Client: What chemical problem does this site on the Bacillota universal stress protein pose?

Consultant: It offers a strand edge whose backbone needs hydrogen-bond partners, amid greasy side chains and charged, mostly basic ones. A binder has to cover the former without stranding the latter.

Client: The target is: MAFHYQTILVAVDGSTESELALKKAFKMAKLEEAKLVISYIIDNRPSATIEQYDRTIVEQTEKYGQEMLITYKKDAEEAGILDVEIALDYGSPKIKIPRDIADKYQADLIIAGATGINAVERLFIGSVSENIARRAKCDVLIVRKQH

The starting minibinder is: DDDDDVNYYLALKGGEERLEALLKSGKLKPVPVDEDDEDGKFVAPLARILFGPPKPNAKLKAYLLKLVDEDENAEAYYFKLEDEDEPKYVFVFV

Computed backbone of the complex, before any changes:
Amino acid sequence: MAFHYQTILVAVDGSTESELALKKAFKMAKLEEAKLVISYIIDNRPSATIEQYDRTIVEQTEKYGQEMLITYKKDAEEAGILDVEIALDYGSPKIKIPRDIADKYQADLIIAGATGINAVERLFIGSVSENIARRAKCDVLIVRKQH
Amino acid sequence: DDDDDVNYYLALKGGEERLEALLKSGKLKPVPVDEDDEDGKFVAPLARILFGPPKPNAKLKAYLLKLVDEDENAEAYYFKLEDEDEPKYVFVFV
């Protein structure tokens, strides 16, 4: 039996494992008839003050993130998910996702891909995913491709 | 083979009551895991990653769960960290 989630948050970053997490999120959101929130966090270390050449890089990164999220939203809608929202934000993903974004949308499940996996440590989970699991107040599903 | 080898690690936030409700659903069949098994030797590292270091007297037990959902017959491991205050649970779907 499913765990009866009402709002599922999936964290993406364009990596192969985050796309596997997104695919799982589609299946679960459809099965649970849940709202799906697709989030991408830009980890920018610069302050709010942006130099001219830094501004160009920031604008390109924002455009990439926005275009990626719009594409994923379209994919979710084509998969039959009725309530889909995208969230682009700045900061530390390992803090923003389990706290700010999850609280804003009142997520009761966060889905994320594992990162930094190698064959020697088959259960290794990357720093972002580890912190999401530790910090979240809701359930966390980590999706990892084995080698 | 690599495309078919996707694992799901579910960190279930909740106490014993939530686990009992899950087990009473009839969709889970717990089978104890020997710590000497290949899967068993990763139990403590995974629990430490997902829930942080256990208290000194905590006992970690692992079980293989058969989870049947609408898409497929899924198999999972569940880990119970028994400590003095509150047990913690994590599920790993394979």

Consultant: Its first strand pairs with that edge, and its second helix lies alongside. All structures here are computed, and each effect comes from comparing predicted interfaces, not from measurement.

Client: Every edit is on the binder. What do N7→E, L46→I and K55→A do?

Consultant: The step is computed to be favorable, and all three carry forward. On the first strand, E7 keeps its backbone bond to target R144 and adds a salt bridge with it, a plausible source of the gain. I46 and A55 make no lasting contact.

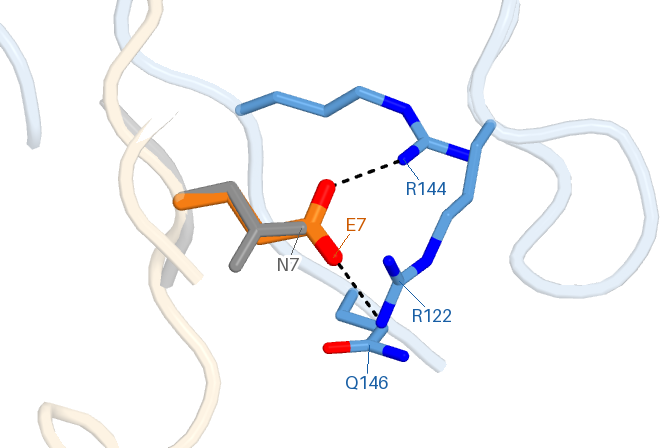
N7→E near target R122, R144 and Q146, with the old side chain gray, the new orange and target residues blue. The close-ups each come from a single predicted structure, whose polar contacts are dashed; a bond that most other predictions lack is treated as absent in the text.

Client: Y8→E, N73→E and V94→P?

Consultant: This is a far poorer predicted binder than the running best, with no reliable placement. Strand residue Y8 lay against target K24 and V143, while the other two made no contact. Losing the ring might matter, but nothing isolates it.

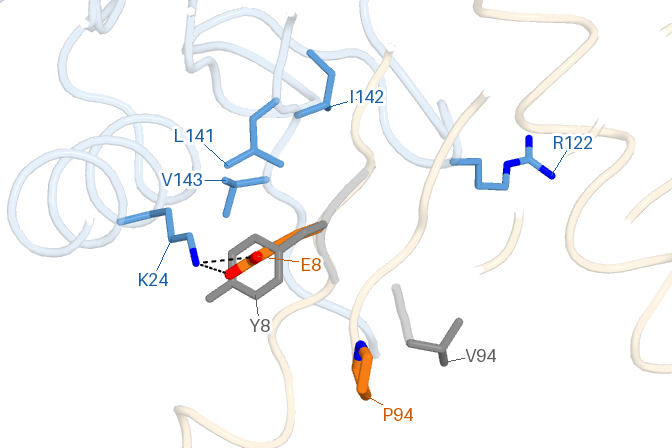
Y8→E and V94→P, with target K24, R122, L141, I142 and V143.

Client: Y9→L, with F42→L, I46→H and I49→S in the second helix?

Consultant: Binding is much less likely, by the model, which cannot settle on a pose. Y9 covered target I142 and R144, and I49 covered target I125 and E130. Shrinking both probably removes nonpolar cover.

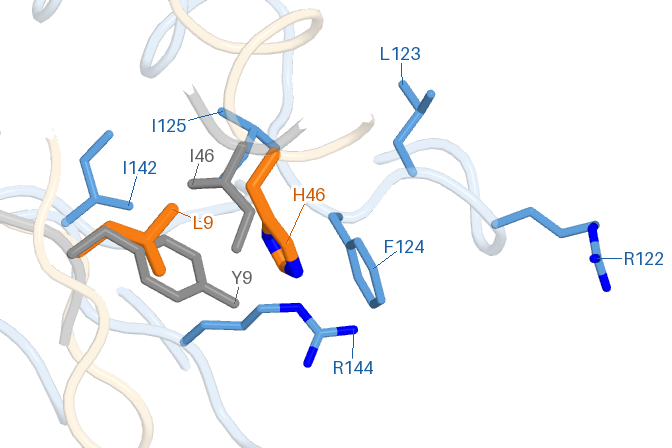
Y9→L and I46→H, with target residues including I125, I142 and R144.

Client: L22→F, L50→K and V94→I?

Consultant: They are predicted to impair binding severely, leaving no dependable pose. L22, in the first helix, touched target F3. L50, in the second, grazed target I125, I142 and R134, where lysine would plausibly be unwelcome beside grease and positive charge.

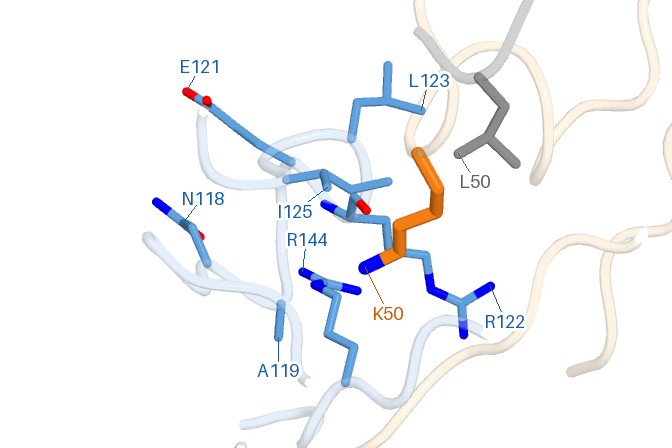
L50→K laid onto the earlier pose, with target residues including R122, L123 and I125.

Client: D5→S, V6→M, E7→Y and K13→S?

Consultant: The modelled interaction gets far weaker, and the placement is uncertain. Tyrosine cannot keep E7's salt bridge, and serine lacks the reach of loop residue K13, which hydrogen-bonded to the backbone of target A133 and A136. Either loss could contribute.

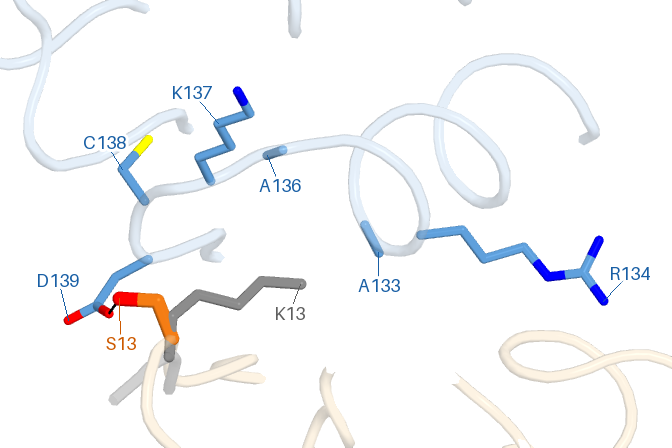
K13→S, with target A133, R134 and A136 through D139.

Client: K13→Q, P45→S and I49→Y?

Consultant: That is computed to be unfavorable. Q13 keeps the bond to target A136 but loses A133. Y49 lies on target F124 and I125, giving up E130 and the backbone bond to R134, so the ring may fit this helix position less well.

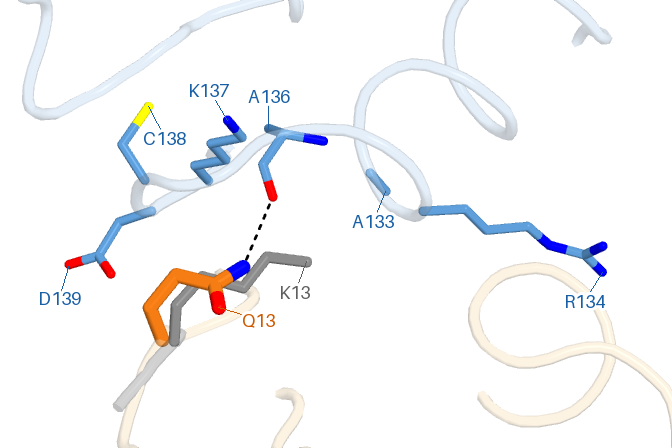
K13→Q, with target A133, R134 and A136 through D139.

Client: E7→Q, Y8→L and L12→I?

Consultant: The result is a poorer predicted binder. L8 and I12 add contact with target L141 and F3, respectively, but neutral Q7 loses the salt bridge to target R144, and binder I49 loses its backbone bond. The extra packing apparently fails to compensate.

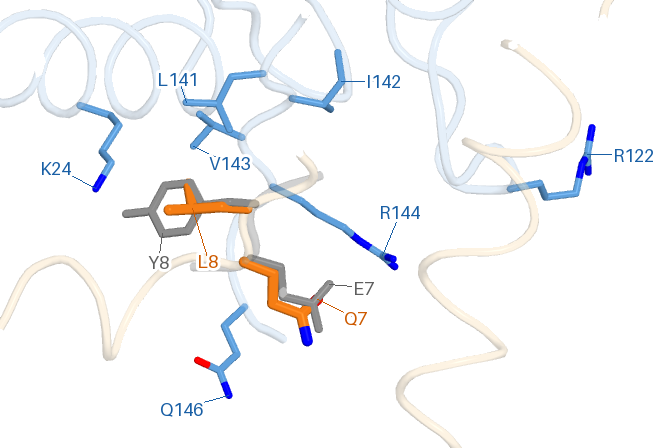
Y8→L and E7→Q, with target residues including K24, L141, V143 and R144.

Client: D5→N, A11→T and P45→E?

Consultant: The modelled interaction gets stronger, and these join the running best. Loop residue N5 and strand residue T11 preserve the backbone bonds to target Q146 and V140. In the helix, E45 now touches target F124 and F42 reaches target R144. That may help, though other contacts lapse and no edit earns sole credit.

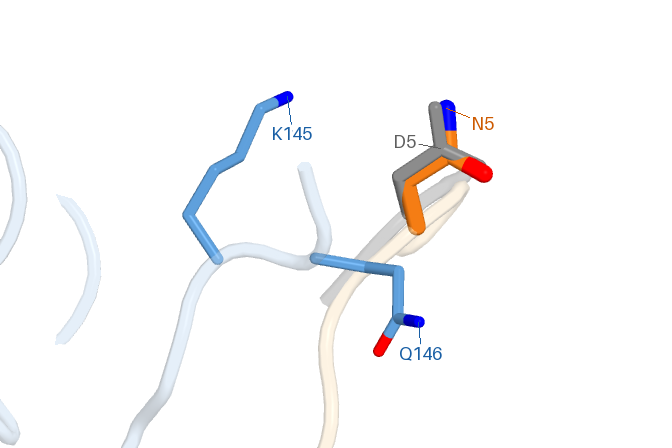
D5→N, with target K145 and Q146.

Client: Y8→E, S25→A and N73→E?

Consultant: This is computed to be strongly unfavorable. E8 forms a salt bridge with target K24 but gives up the ring's packing on target L141 and V143. The other two sit off the interface. The trade could be costly here, though that is only an inference.

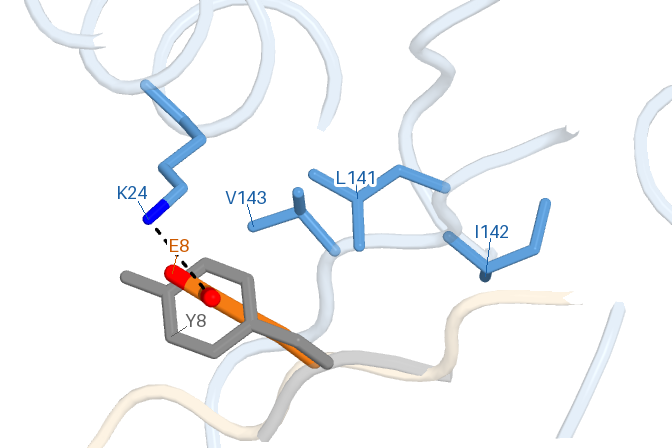
Y8→E, with target K24, L141, I142 and V143.

Client: N5→R, E7→N, L12→Q and E45→Q?

Consultant: The design is far less likely to bind, by the model, and its pose shifts. N7 loses the salt bridge to target R144, and loop residue Q12 leaves target F3 for D139. The added positive charge may also suit this basic region poorly.

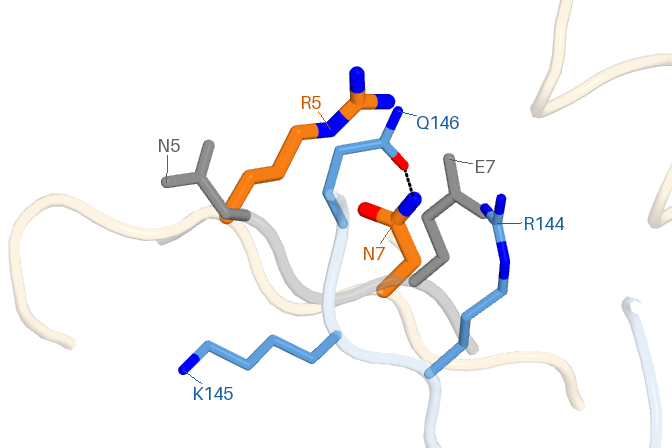
E7→N and N5→R, with target R144, K145 and Q146.

Client: N5→D, E7→N, A74→E and V94→P?

Consultant: They are predicted to impair binding greatly. The backbone bonds at 5 and 7 survive, but target R144 again loses its salt bridge, along with its contact with binder F42. Removing the acid at 7 is a recurring suspect, never tested alone.

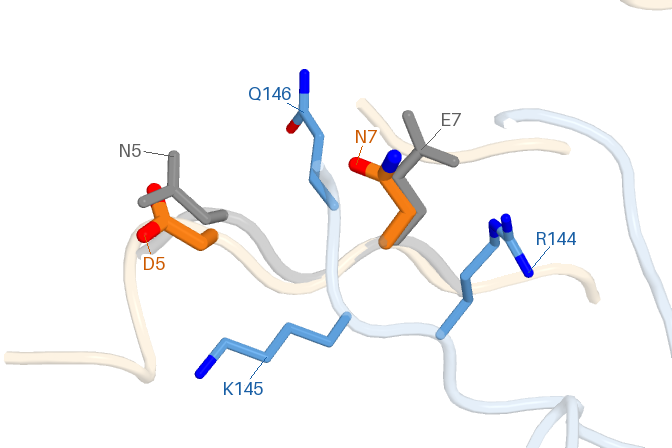
E7→N and N5→D, with target R144, K145 and Q146.

Client: E20→A, L65→F, Y78→L and F79→V?

Consultant: They give a better predicted binder, the new running best. None touches the target, so the effect seems indirect, perhaps through the packing of the binder's first helix and later strands. Binder Y9 gains target I125 and I142, and binder D3 pairs with target K23. E7's bridge to R144 disappears, so that particular pairing looks dispensable.

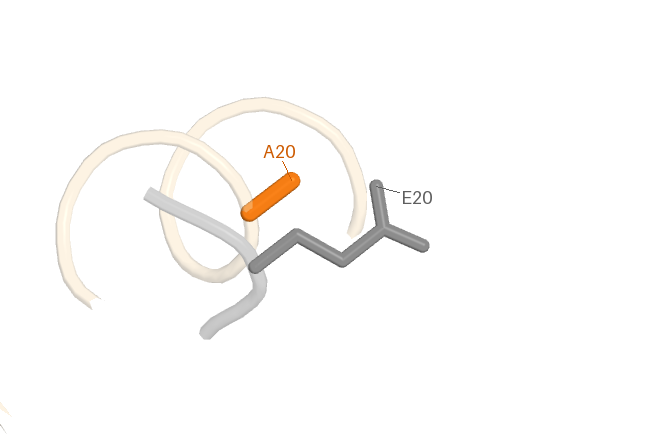
E20→A, with no target residue close enough to draw.

Client: L12→H, E45→D, I49→V and L67→E?

Consultant: The modelled interaction gets much weaker, with no trustworthy pose. L12 rested on target F3, E45 on target L123, and I49 on target I125 and E130. Shorter or more polar replacements may cover these poorly.

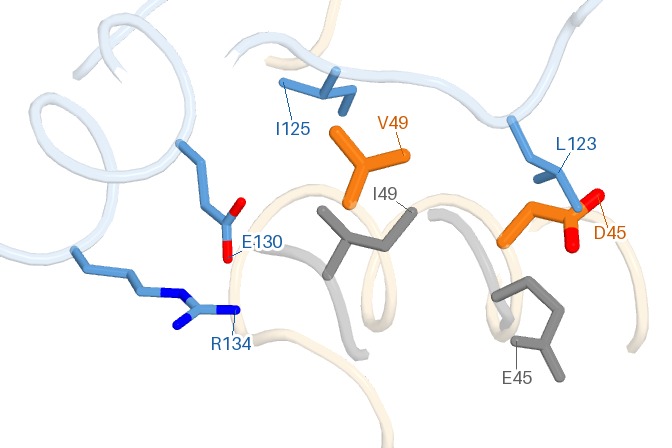
I49→V and E45→D laid onto the earlier pose, with target L123, I125, E130 and R134.

Client: Y8→E, G14→D, A62→V and N73→E?

Consultant: This step is predicted to improve binding, and all four are kept. E8 again swaps target L141 and V143 for a salt bridge with K24, while the other three make no contact. Elsewhere, binder I46 gains target I125 and binder D69 meets target M1. Since Y8→E and N73→E appeared in two sharp predicted losses, the background or companion edits probably decide the result. E8's contacts do not explain it.

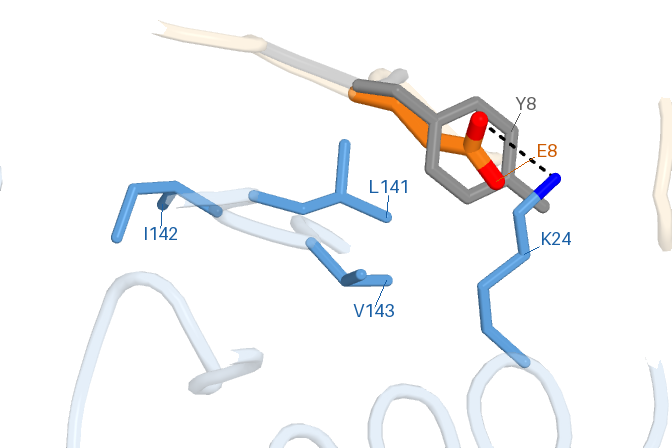
Y8→E, with target K24, L141, I142 and V143.

Client: P54→K, K66→V and K88→L?

Consultant: Binding is less likely, by the model. Loop residue K54 and strand residue L88 only brush target E130 and A133. Binder E7 switches its salt bridge from target R122 to R144, and binder Y9 loses its packing on target I125 and I142, which may be the cost.

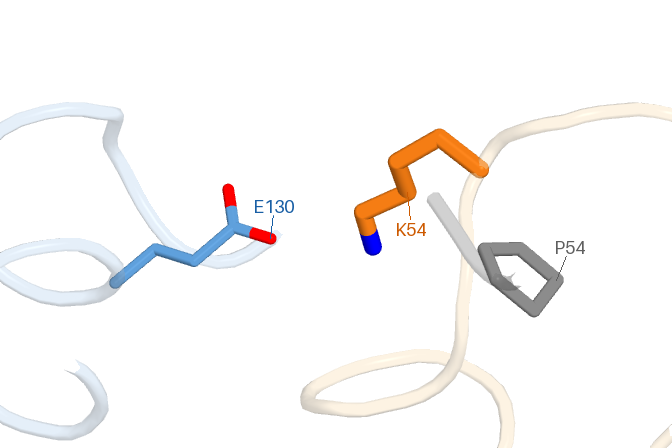
P54→K, with the old binder laid onto the new pose, beside target E130.

Client: N5→Q, Y9→H, F42→Y and F51→Q?

Consultant: The outcome is a much poorer predicted binder, in a different pose. Q5 and H9 lose their target contacts, backbone bonds included, suggesting disrupted strand pairing. Y42 moves from target R122 and L123 to F124 and R144.

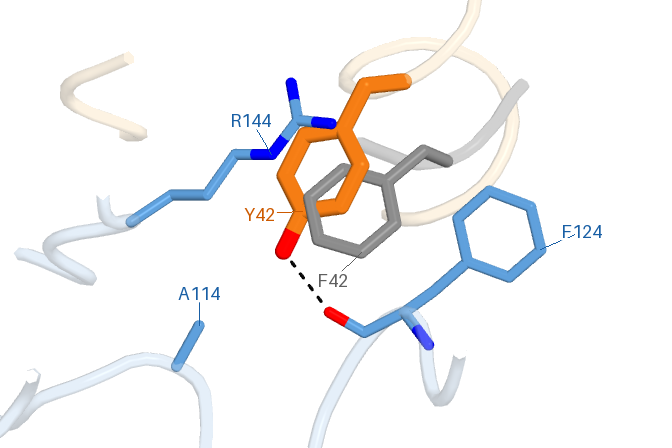
F42→Y, with the old binder laid onto the new pose, beside target A114, F124 and R144.

Client: Y9→I, K13→R, F42→P and L50→K?

Consultant: These are computed to be highly unfavorable. I9 keeps its backbone bond to target I142 but loses the tyrosine's packing and its bond to target R144. P42 loses contact, K50 leaves target I125 and A133, and R13 bonds to target K137 instead of A136. Lost nonpolar cover is a likely cause.

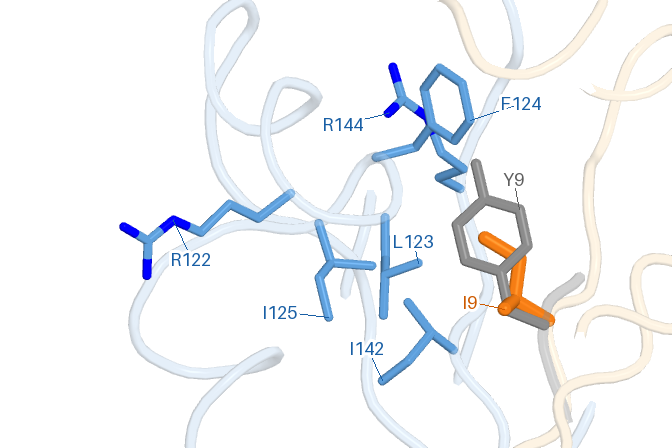
Y9→I, with target R122 through I125, I142 and R144.

Client: Which design comes out best overall?

Consultant: The one from the step with Y8→E, G14→D, A62→V and N73→E. It is a far better predicted binder than the start, and its interface is confidently modelled: DDDDNVEEYLTLKDGEERLAALLKSGKLKPVPVDEDDEDGKFVAEIARILFGPPAPNAKLKVYLFKLVDEDEEAEAYLVKLEDEDEPKYVFVFV

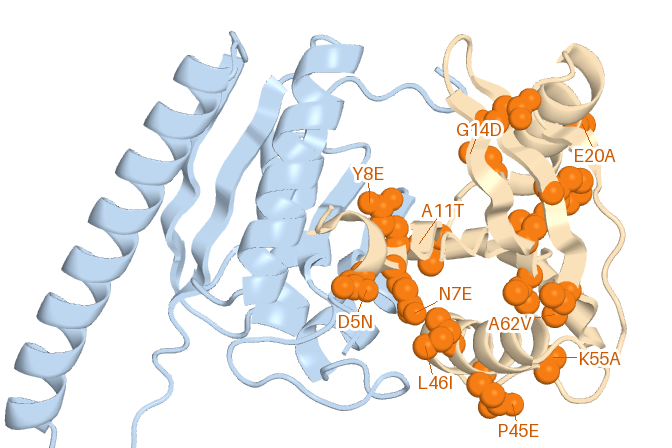
The final complex, with the target pale blue, the binder pale orange and side chains that differ from the start as orange spheres.

Client: So what does this target want?

Consultant: The predictions favor a binder segment, positions 5 to 13, paired by its backbone with target D139 through Q146. Along it they favor an acid at 7 near target R122 and R144, tyrosine at 9 over target I125 and I142, leucines at 10 and 12 on target F3, and lysine at 13 reaching the backbone of target A136. Position 8 takes tyrosine or, in some settings, glutamate against target K24.

From the second helix, they favor nonpolar F42, I46, I49 and L50 across target L123, I125 and their neighbors. They disfavor removing the acid at 7, replacing Y9 or K13, resizing I49 and putting lysine at 50, although each of these came with other edits.